Replacements in an antibody Fv directed against a Colwellia DUF4878 protein

Target, the DUF4878 domain-containing protein from unclassified Colwellia: MSEKQVATSFFNAIYNEKDIDKAIALSSADFKKEIEKYHTASNVARRLFNMSFDSVSLHTSAKKKQILDNYNIQVTMMIQFTGKRDGNSYKDYKKILLIKNKDQWLVDKLVED

Starting Fv, with heavy (H:) and light (L:) chains each numbered sequentially: VH: EVQLVQSGAEVKKPGASVKVSCKASGYTFTDYIIYWVRQAPGQGLEWIGEIFPPPGDSNFNEKFKSRATLTVDTSTSTAYLELSSLRSEDTAVYYCARIGNEAYWGQGTLVTVSS VL: DIQMTQSPSSLSASVGDRVTITCKASQNIYNELAWFQQKPGKAPKGLIRSASTLLSGVPSRFSGSGSGTDFTLTISSLQPEDFATYYCQQLFSSKITFGQGTKVEIK

Structure prediction before any mutation:
């Protein structure tokens, strides 16, 4: 899966599927520990991301940065959310870091600004 | 090994307050939500509220919101439930729990409210 | 608030029987449902999370299924230690609710 596919699959698991185990499987070991604190996808949305939708469309940003160090490739990506909450339409965004581990892209953390 | 150890049984008169403690061990206390649930004799489980140890935010069942206070002491890894203006209907076993990928419950604290 | 309705309220069964307990939510909760076992005088014990994921240390005779509004706990071959009251719990809403419980008794 590409880094864009992993990012969209991760947030789709949280927001549209409510499948926390799928979100964990798309996460690095460190980010898995953060997600597990919240027990459900709905709690991850409410408390970790502080952003709730009943359903949402996801769009990846063209803004992307690859950082090569001795052993790792990293991508910073902006995800735009368009959706509804309590019958009203909202737009919001999150910036995330993805890492590549053994040819698998994984969501690693939320990035501020 | 994760453990939640609660304070002992209490007998209270109507109008009094009770404070139940829940001491956690075997995990990083500040990383997990603590839930409070009660069970009246012969009845089912009723959620009271929850607290995230830092920053200490609480969320309540509306039934209890005016009378219940949830606090934590991170230095002792202890959560507290305080319920005020007690009535006979508040007689129950009170549980703390850490519910998630694993479910851990305290042993329960019987609170009896009688004249 | 999301109401959780269990069926039946009680049942009698023999060792070796297949037991099925249902839980219905008043609205879609996806798979964000847990099952608990409680024996008299004891704290509840977790069995299943996310509707179908068995918790660590829980015997494989327990299984969960369902999504949306209709959920099922199944005990494939009832054992003497399984006589207890079983509760479902939704964790979809910020306001958690439980089913009223199902008591499983020996016949």
């Amino acid at each position: 899966m590409s880094e864009k596919q992993v990012a969209t699959s991760f947030f789709n698991a949280i927001y549209n599927e409510k499948d926390i185990d799928k979100a964990i499987a798309l996460s690095s070991a460190d980010f898995k520990k953060e997600i597990e604190k919240y027990h459900t996808a709905s709690n991850v949305a409410r408390r970790l991301f502080n952003m709730s939708f009943d359903s949402v469309s996801l769009h990846t940003s063209a803004k992307k940065k690859q950082i090569l160090d001795n052993y790792n490739i990293q991508v910073t990506m902006m995800i735009q959310f368009t959706g509804k909450r309590d019958g009203n339409s909202y737009k919001d965004y999150k910036k995330i870091l993805l890492i590549k581990n053994k040819d698998q892209w994984l969501v690693d953390k939320l990035v501020e600004d | 090994e994760v453990q939640l150890v609660q304070s002992g049984a209490e007998v209270k008169k109507p109008g009094a307050s009770v404070k139940v403690s829940c001491k956690a061990s075997g995990y990083t206390f500040t990383d997990y939500i603590i839930y409070w649930v009660r069970q009246a004799p012969g009845q089912g489980l009723e959620w009271i509220g929850e607290i995230f140890p830092p920053p200490g935010d609480s969320n309540f069942n509306e039934k209890f919101k005016s009378r219940a206070t949830l606090t934590v002491d991170t230095s002792t890894s202890t959560a507290y439930l305080e319920l005020s203006s007690l009535r006979s209907e508040d007689t129950a076993v009170y549980y703390c729990a850490r519910i998630g990928n694993e479910a851990y419950w305290g042993q329960g604290t019987l609170v009896t409210v009688s004249s | 608030d999301i109401q959780m309705t269990q069926s039946p309220s009680s049942l009698s069964a023999s060792v070796g029987d297949r037991v099925t307990i249902t839980c219905k939510a008043s609205q879609n909760i996806y798979n964000e449902l847990a099952w608990f076992q409680q024996k008299p005088g004891k704290a509840p014990k977790g069995l299943i999370r996310s509707a179908s994921t068995l918790l660590s240390g829980v015997p494989s005779r327990f299984s969960g299924s369902g999504s949306g509004t209709d959920f099922t706990l199944t005990i494939s071959s009832l054992q003497p230690e399984d006589f207890a009251t079983y509760y479902c719990q939704q964790l979809f809403s910020s306001k958690i609710t439980f089913g009223q419980g199902t008591k499983v008794e020996i016949k």

All structures and outcomes below were predicted rather than measured, and real binding may differ.

(1) The replacements H:G56D and L:F92D together were predicted to weaken binding greatly. In the parent, the best design so far, L:Phe92 lay against target Lys18 and hydrogen-bonded through its backbone to target Arg46, while H:Gly56 had no steady contact. The candidate could not be placed reliably on the target. Loss of a hydrophobic partner for Lys18 may have contributed, but the two replacements were not separated.

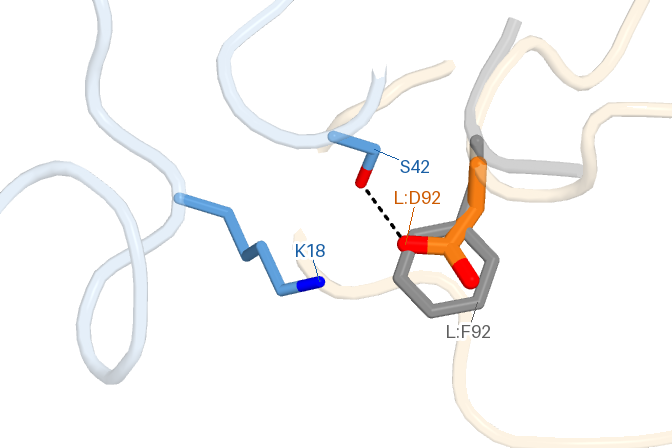
L:F92D near target Lys18 and Ser42, with the old side chain in gray, the new one in orange and target residues in blue. Throughout, dashed lines are the polar contacts of just the one model drawn; the description keeps to bonds found in a majority of the models.

(2) H:Y35N with H:I99S was predicted to be harmless, but brought no gain and was not kept. H:Tyr35 had packed against and hydrogen-bonded to target His39, which also bonded to the backbone of H:Ile99. Afterwards H:Asn35 made no lasting contact and H:Ser99 only grazed His39, suggesting that these particular interactions were dispensable.

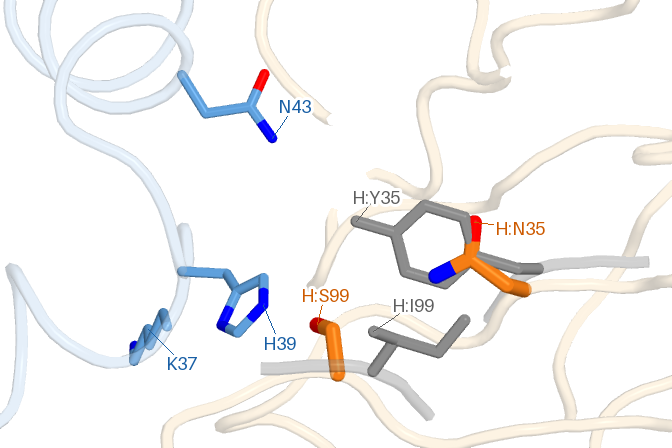
H:Y35N and H:I99S with target Lys37, His39 and Asn43.

(3) The candidate carrying L:Y30Q and L:R49L scored far below the parent. L:Tyr30 had rested against target Lys18, and the framework residue L:Arg49 had formed a salt bridge with target Asp21. No dependable binding geometry emerged. Leucine cannot pair with a carboxylate and glutamine lacks a broad ring for packing, so either loss could have mattered.

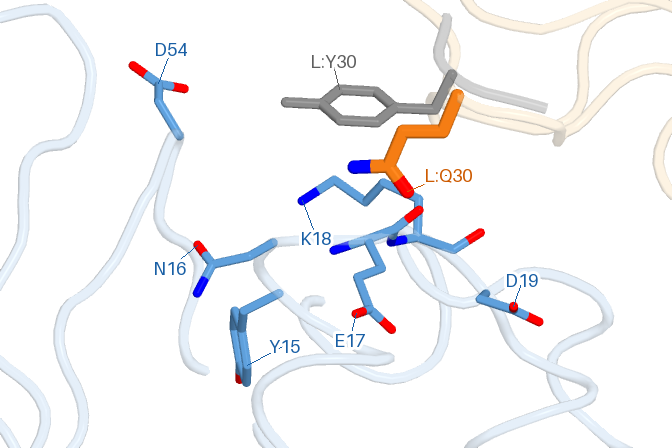
L:Y30Q laid onto the parent's pose, near target Glu17, Lys18 and Asp19.

(4) For L:E32R alone, the predicted effect was strongly negative. L:Glu32 had packed against target Lys18 and formed hydrogen bonds with the target backbone at Ala41 and Ser42 and with the Ser42 side chain. The candidate's position on the target was uncertain. A long, positive arginine probably could not replace a carboxylate as the acceptor in this network.

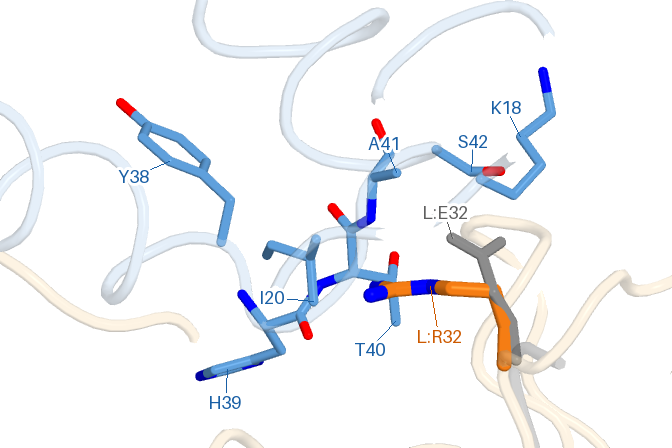
L:E32R superimposed on the parent's pose, among target Lys18, Thr40, Ala41 and Ser42.

(5) With L:F92L, the candidate scored about level with the parent, which was retained. Leucine preserved both the packing against target Lys18 and the backbone hydrogen bond to target Arg46, so an aromatic ring appeared unnecessary. Elsewhere, packing against target His39 passed from H:Tyr35 to H:Ile99.

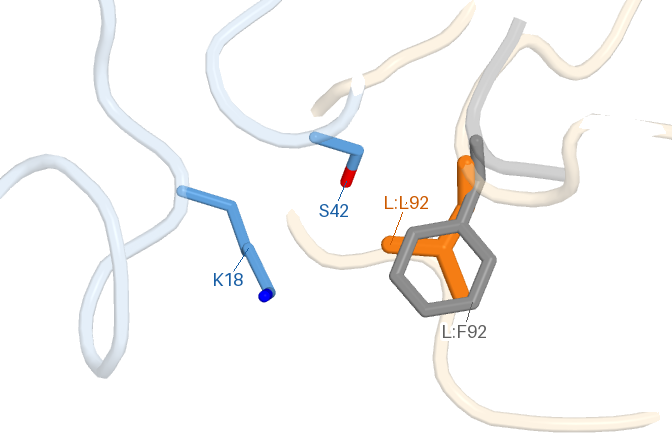
L:F92L beside target Lys18 and Ser42.

(6) L:N31Q was predicted to strengthen binding, and this candidate became the parent. L:Asn31, in the first light-chain loop, had only brushed target Lys18, whereas L:Gln31 hydrogen-bonded to the target backbone at Glu17 and Lys18. The extra methylene group probably brought the same amide chemistry within reach of the main chain.

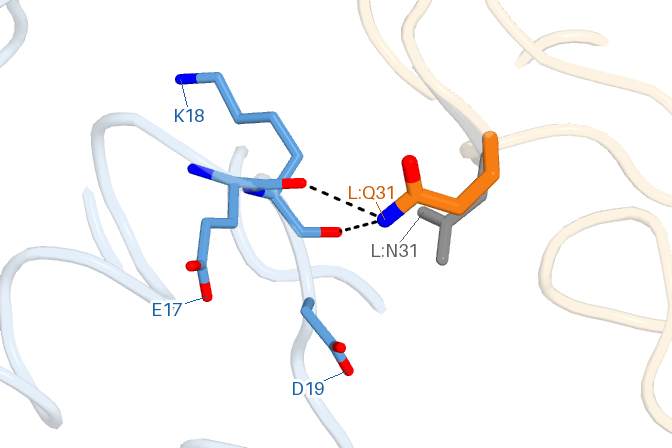
L:N31Q with target Glu17, Lys18 and Asp19.

(7) The pair H:G56S and L:S50M was expected to help, and both were carried forward. H:Ser56, like the glycine before it, had no stable contact. L:Met50 lightly touched target Lys18 through Asp21, where serine had made no steady contact. Elsewhere, H:Phe52 gained packing against target Lys37, H:Asp57 a salt bridge with target Arg47, and H:Ile99 a backbone hydrogen bond to target His39. The benefit may have been partly indirect and could not be assigned to either replacement.

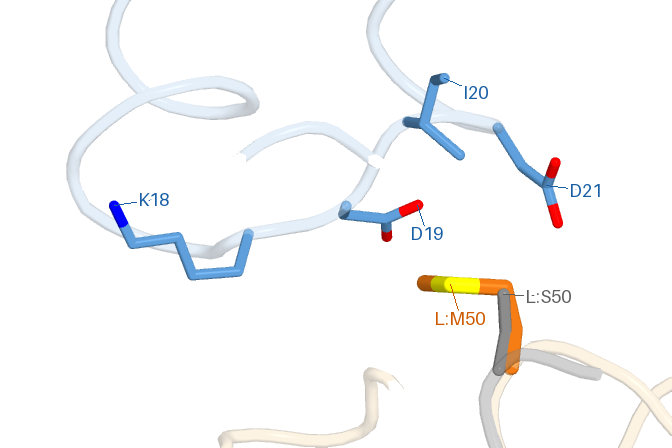
L:S50M alongside target Lys18, Asp19, Ile20 and Asp21.

(8) Combining H:D31N with L:E32D was predicted to be very harmful. In the parent, H:Asp31 formed a salt bridge with target Lys37, and L:Glu32 packed against target Lys18 and Thr40 while bonding to Ala41 and Ser42. The candidate yielded no trustworthy complex. Although both replacements were conservative, one removed a charge and the other shortened a side chain, perhaps leaving its carboxylate out of reach of its partners.

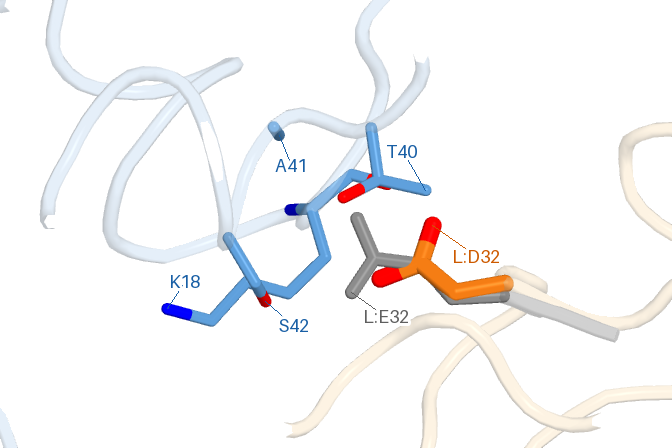
L:E32D laid onto the parent's pose, with target Lys18, Thr40, Ala41 and Ser42.

(9) The predicted effect of H:Y35Q with L:S93T was neutral, and the parent stood. H:Gln35 gave up the tyrosine's packing against target His39, while L:Thr93, like serine, only skimmed target Arg46. L:Leu91 also stopped packing against target Thr40. New contacts, from H:Ile99 to His39 and from the L:Phe92 backbone to target Ser42, may have compensated.

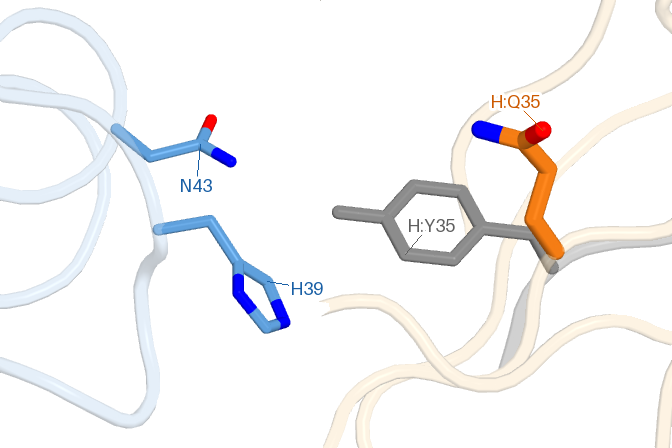
H:Y35Q near target His39 and Asn43.

(10) L:Y30D together with L:F92T was expected to hurt severely. L:Tyr30 had lain against target Glu17 and Lys18, whereas L:Asp30 kept only Lys18, with which it added a salt bridge. L:Thr92 retained the backbone bond to target Arg46 but no longer packed against Lys18. The new charge pair apparently did not make up for removing two large side chains from around this lysine.

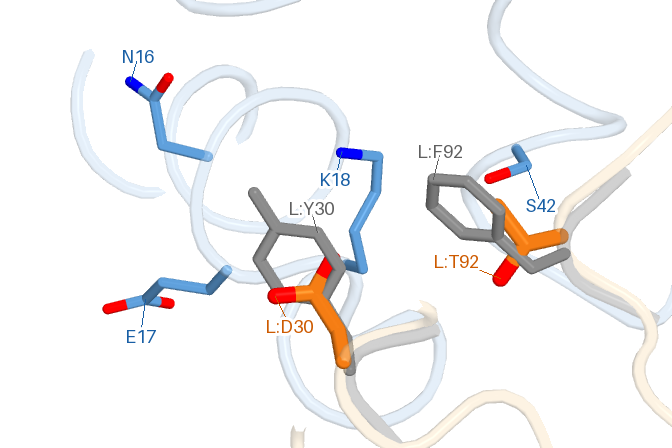
L:Y30D and L:F92T with target Asn16, Glu17, Lys18 and Ser42.

(11) A candidate with L:R49L and L:F92L scored far below the parent. It lacked the arginine that had paired with target Asp21, and its placement was too uncertain to assign contacts. Because L:F92L alone had been harmless in candidate 5, although on an earlier parent, loss of that salt bridge was the likelier cause.

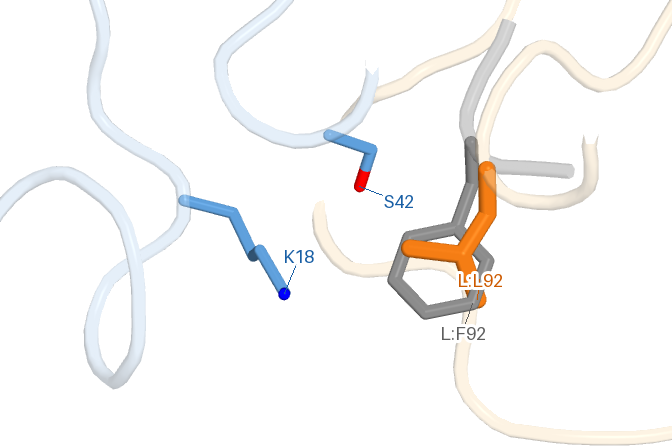
L:F92L shown with target Lys18 and Ser42.

(12) H:D31N with L:F92D was predicted to weaken binding. H:Asn31 still lay against target Lys37, but without the salt bridge. L:Asp92 kept the backbone bond to target Arg46 and traded packing against target Lys18 for hydrogen bonds to Ser42. In addition, H:Phe52 gained packing against target Arg47, and L:Glu32 lost its packing against target Thr40. The new bonds seemingly did not repay the lost charge pair and hydrophobic contact.

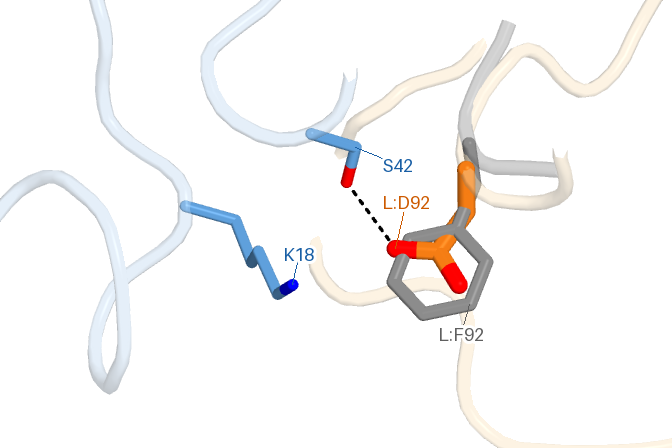
L:F92D next to target Lys18 and Ser42.

(13) For L:L91V with L:F92D, the predicted effect was large and negative. L:Val91 still packed against target Thr40 but lacked the backbone hydrogen bond that leucine had made to it, and L:Glu32 no longer packed there. L:Asp92 again bonded to target Ser42 and Arg46 while leaving Lys18. A looser hold on Thr40 may have compounded the loss at Lys18.

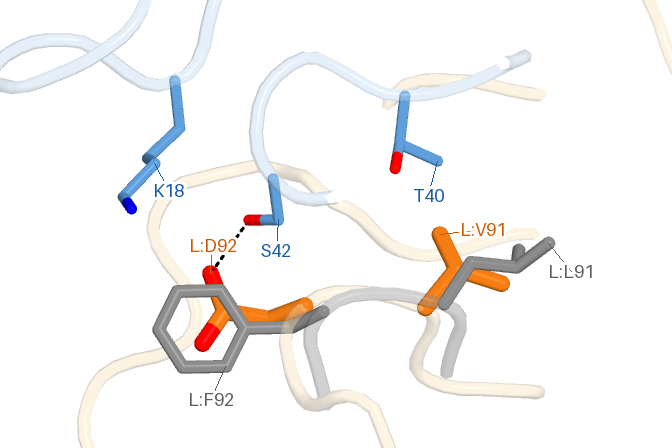
L:F92D and L:L91V with target Lys18, Thr40 and Ser42.

(14) The replacements H:Y35K and L:F92L were predicted to be harmful. L:Leu92 preserved the phenylalanine's contacts, but H:Lys35 lost the packing against target His39, and H:Phe52 lost that against target Lys37. Asparagine and glutamine at H:35 had also given up His39 without a net penalty, so the added positive charge was a more plausible cause than the missing ring.

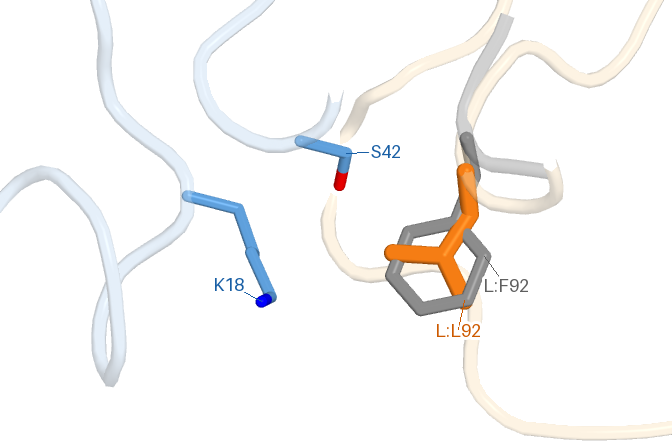
L:F92L in the vicinity of target Lys18 and Ser42.

(15) With H:N101L and L:L91Q, the candidate scored above the parent and replaced it. H:Asn101 had only grazed target Glu36 in that parent. H:Leu101 packed against target Ile20, Ile24 and Glu36 and made main-chain hydrogen bonds with Glu36 and Tyr38. L:Gln91 kept both contacts with target Thr40 and added packing against His39. H:Tyr32, H:Ile33 and H:Ile99 gained packing against target Lys37, Tyr38 and His39, respectively, while H:Phe52 left Lys37 and Tyr38 and H:Ile99 lost its backbone bond. Covering the target's two isoleucines with leucine was a plausible source of the gain, although neither replacement was tested alone.

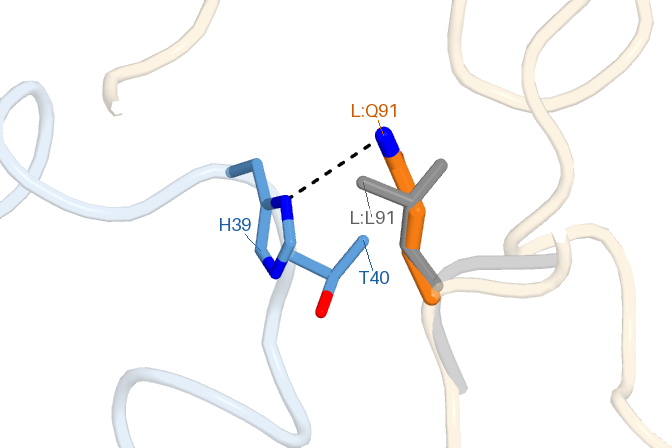
L:L91Q beside target His39 and Thr40.

(16) H:F52M with L:R49Y was expected to hurt greatly. L:Tyr49 offered target Asp21 a hydrogen bond in place of the salt bridge. H:Met52 packed against target Tyr38 rather than Arg47, and H:Ile33 made the opposite switch. H:Tyr35 lost its hydrogen bond to target His39, and H:Leu101 its packing against target Ile20. Together with candidates 3 and 11, this suggested that Asp21 needed a charged partner, though L:Arg49 was never replaced alone.

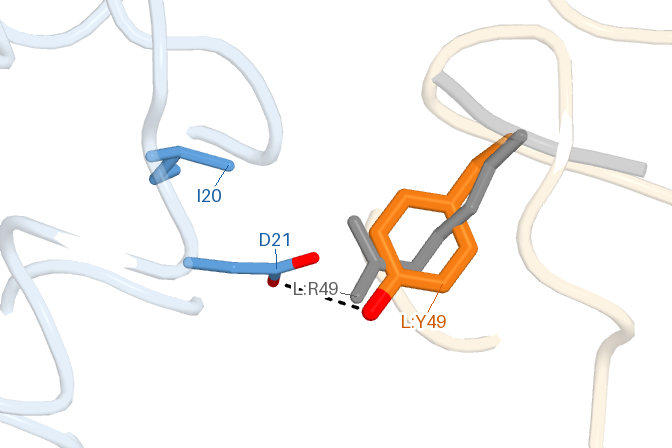
L:R49Y with target Ile20 and Asp21.

(17) The pair H:F52G and L:F92L was predicted to leave binding about unchanged and was not adopted. H:Gly52 scarcely reached target Arg47, against which the ring had rested, but H:Ile33 gained packing there and may have stood in for it. L:Leu92 again maintained the contacts with target Lys18 and Arg46, while H:Leu101 stopped packing against target Ile24.

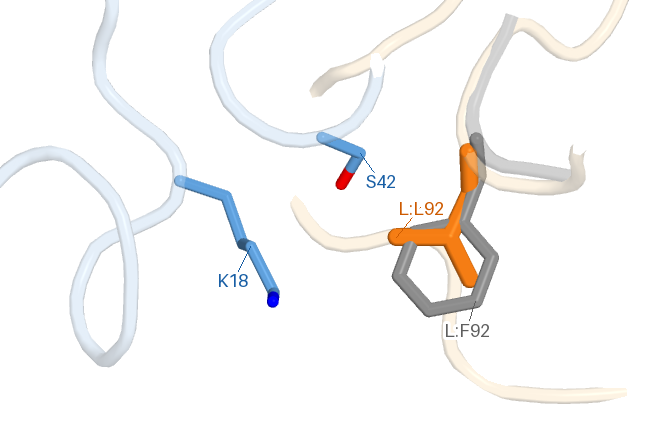
L:F92L together with target Lys18 and Ser42.

(18) For H:G100F with H:L101K, the predicted effect was negative. H:Gly100 had lightly touched target Glu36 through His39, whereas H:Phe100 packed against target Ile20, Ile24, Glu36 and His39, largely taking over from the leucine. H:Lys101 lacked the leucine's main-chain bonds and formed a salt bridge with Glu36, but sat close to target Lys32. H:Asp31 and H:Tyr32 also lost their hold on target Lys37. These losses and the repulsion between lysines probably outweighed the new contacts.

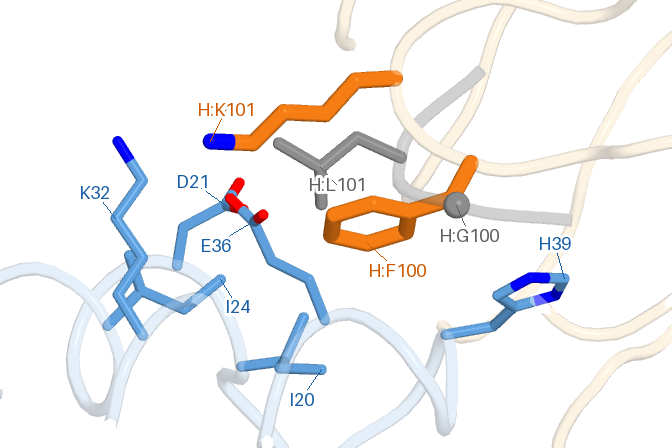
H:L101K and H:G100F, with the parent laid onto the new pose, among target Ile20, Ile24, Lys32, Glu36 and His39.

The best design overall was candidate 15, which carried H:G56S, H:N101L, L:N31Q, L:S50M and L:L91Q. It scored far above the starting Fv, and its interface was predicted with confidence.

Final sequence: VH: EVQLVQSGAEVKKPGASVKVSCKASGYTFTDYIIYWVRQAPGQGLEWIGEIFPPPSDSNFNEKFKSRATLTVDTSTSTAYLELSSLRSEDTAVYYCARIGLEAYWGQGTLVTVSS VL: DIQMTQSPSSLSASVGDRVTITCKASQNIYQELAWFQQKPGKAPKGLIRMASTLLSGVPSRFSGSGSGTDFTLTISSLQPEDFATYYCQQQFSSKITFGQGTKVEIK

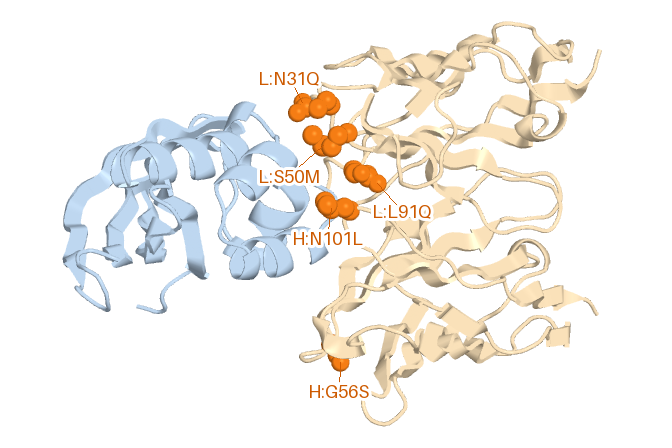
The whole final complex, with the target in pale blue, the binder in pale orange and side chains that differ from the start as orange spheres.

Against this target, the predictions favored charged anchors flanked by packing residues. The best-supported anchors were glutamate at L:32, bonded to target Ala41 and Ser42, and arginine at L:49, paired with target Asp21. Aspartate at H:31 also appeared useful opposite target Lys37, while H:Glu50 paired with target Arg47 but was never varied. Around target Lys18, they favored tyrosine at L:30, glutamine at L:31 to reach the backbone, and phenylalanine or leucine at L:92. Leucine at H:101 and methionine at L:50 covered the hydrophobic patch around target Ile20, and glutamine at L:91 spanned target His39 and Thr40, although each arrived as part of a pair.

The rings at H:35 and H:52 appeared replaceable. The predictions disfavored arginine at L:32 and, on the evidence of paired replacements only, a shorter acid at L:32, neutral residues at L:49 or H:31, small polar residues at L:92, and lysine at H:35 or H:101.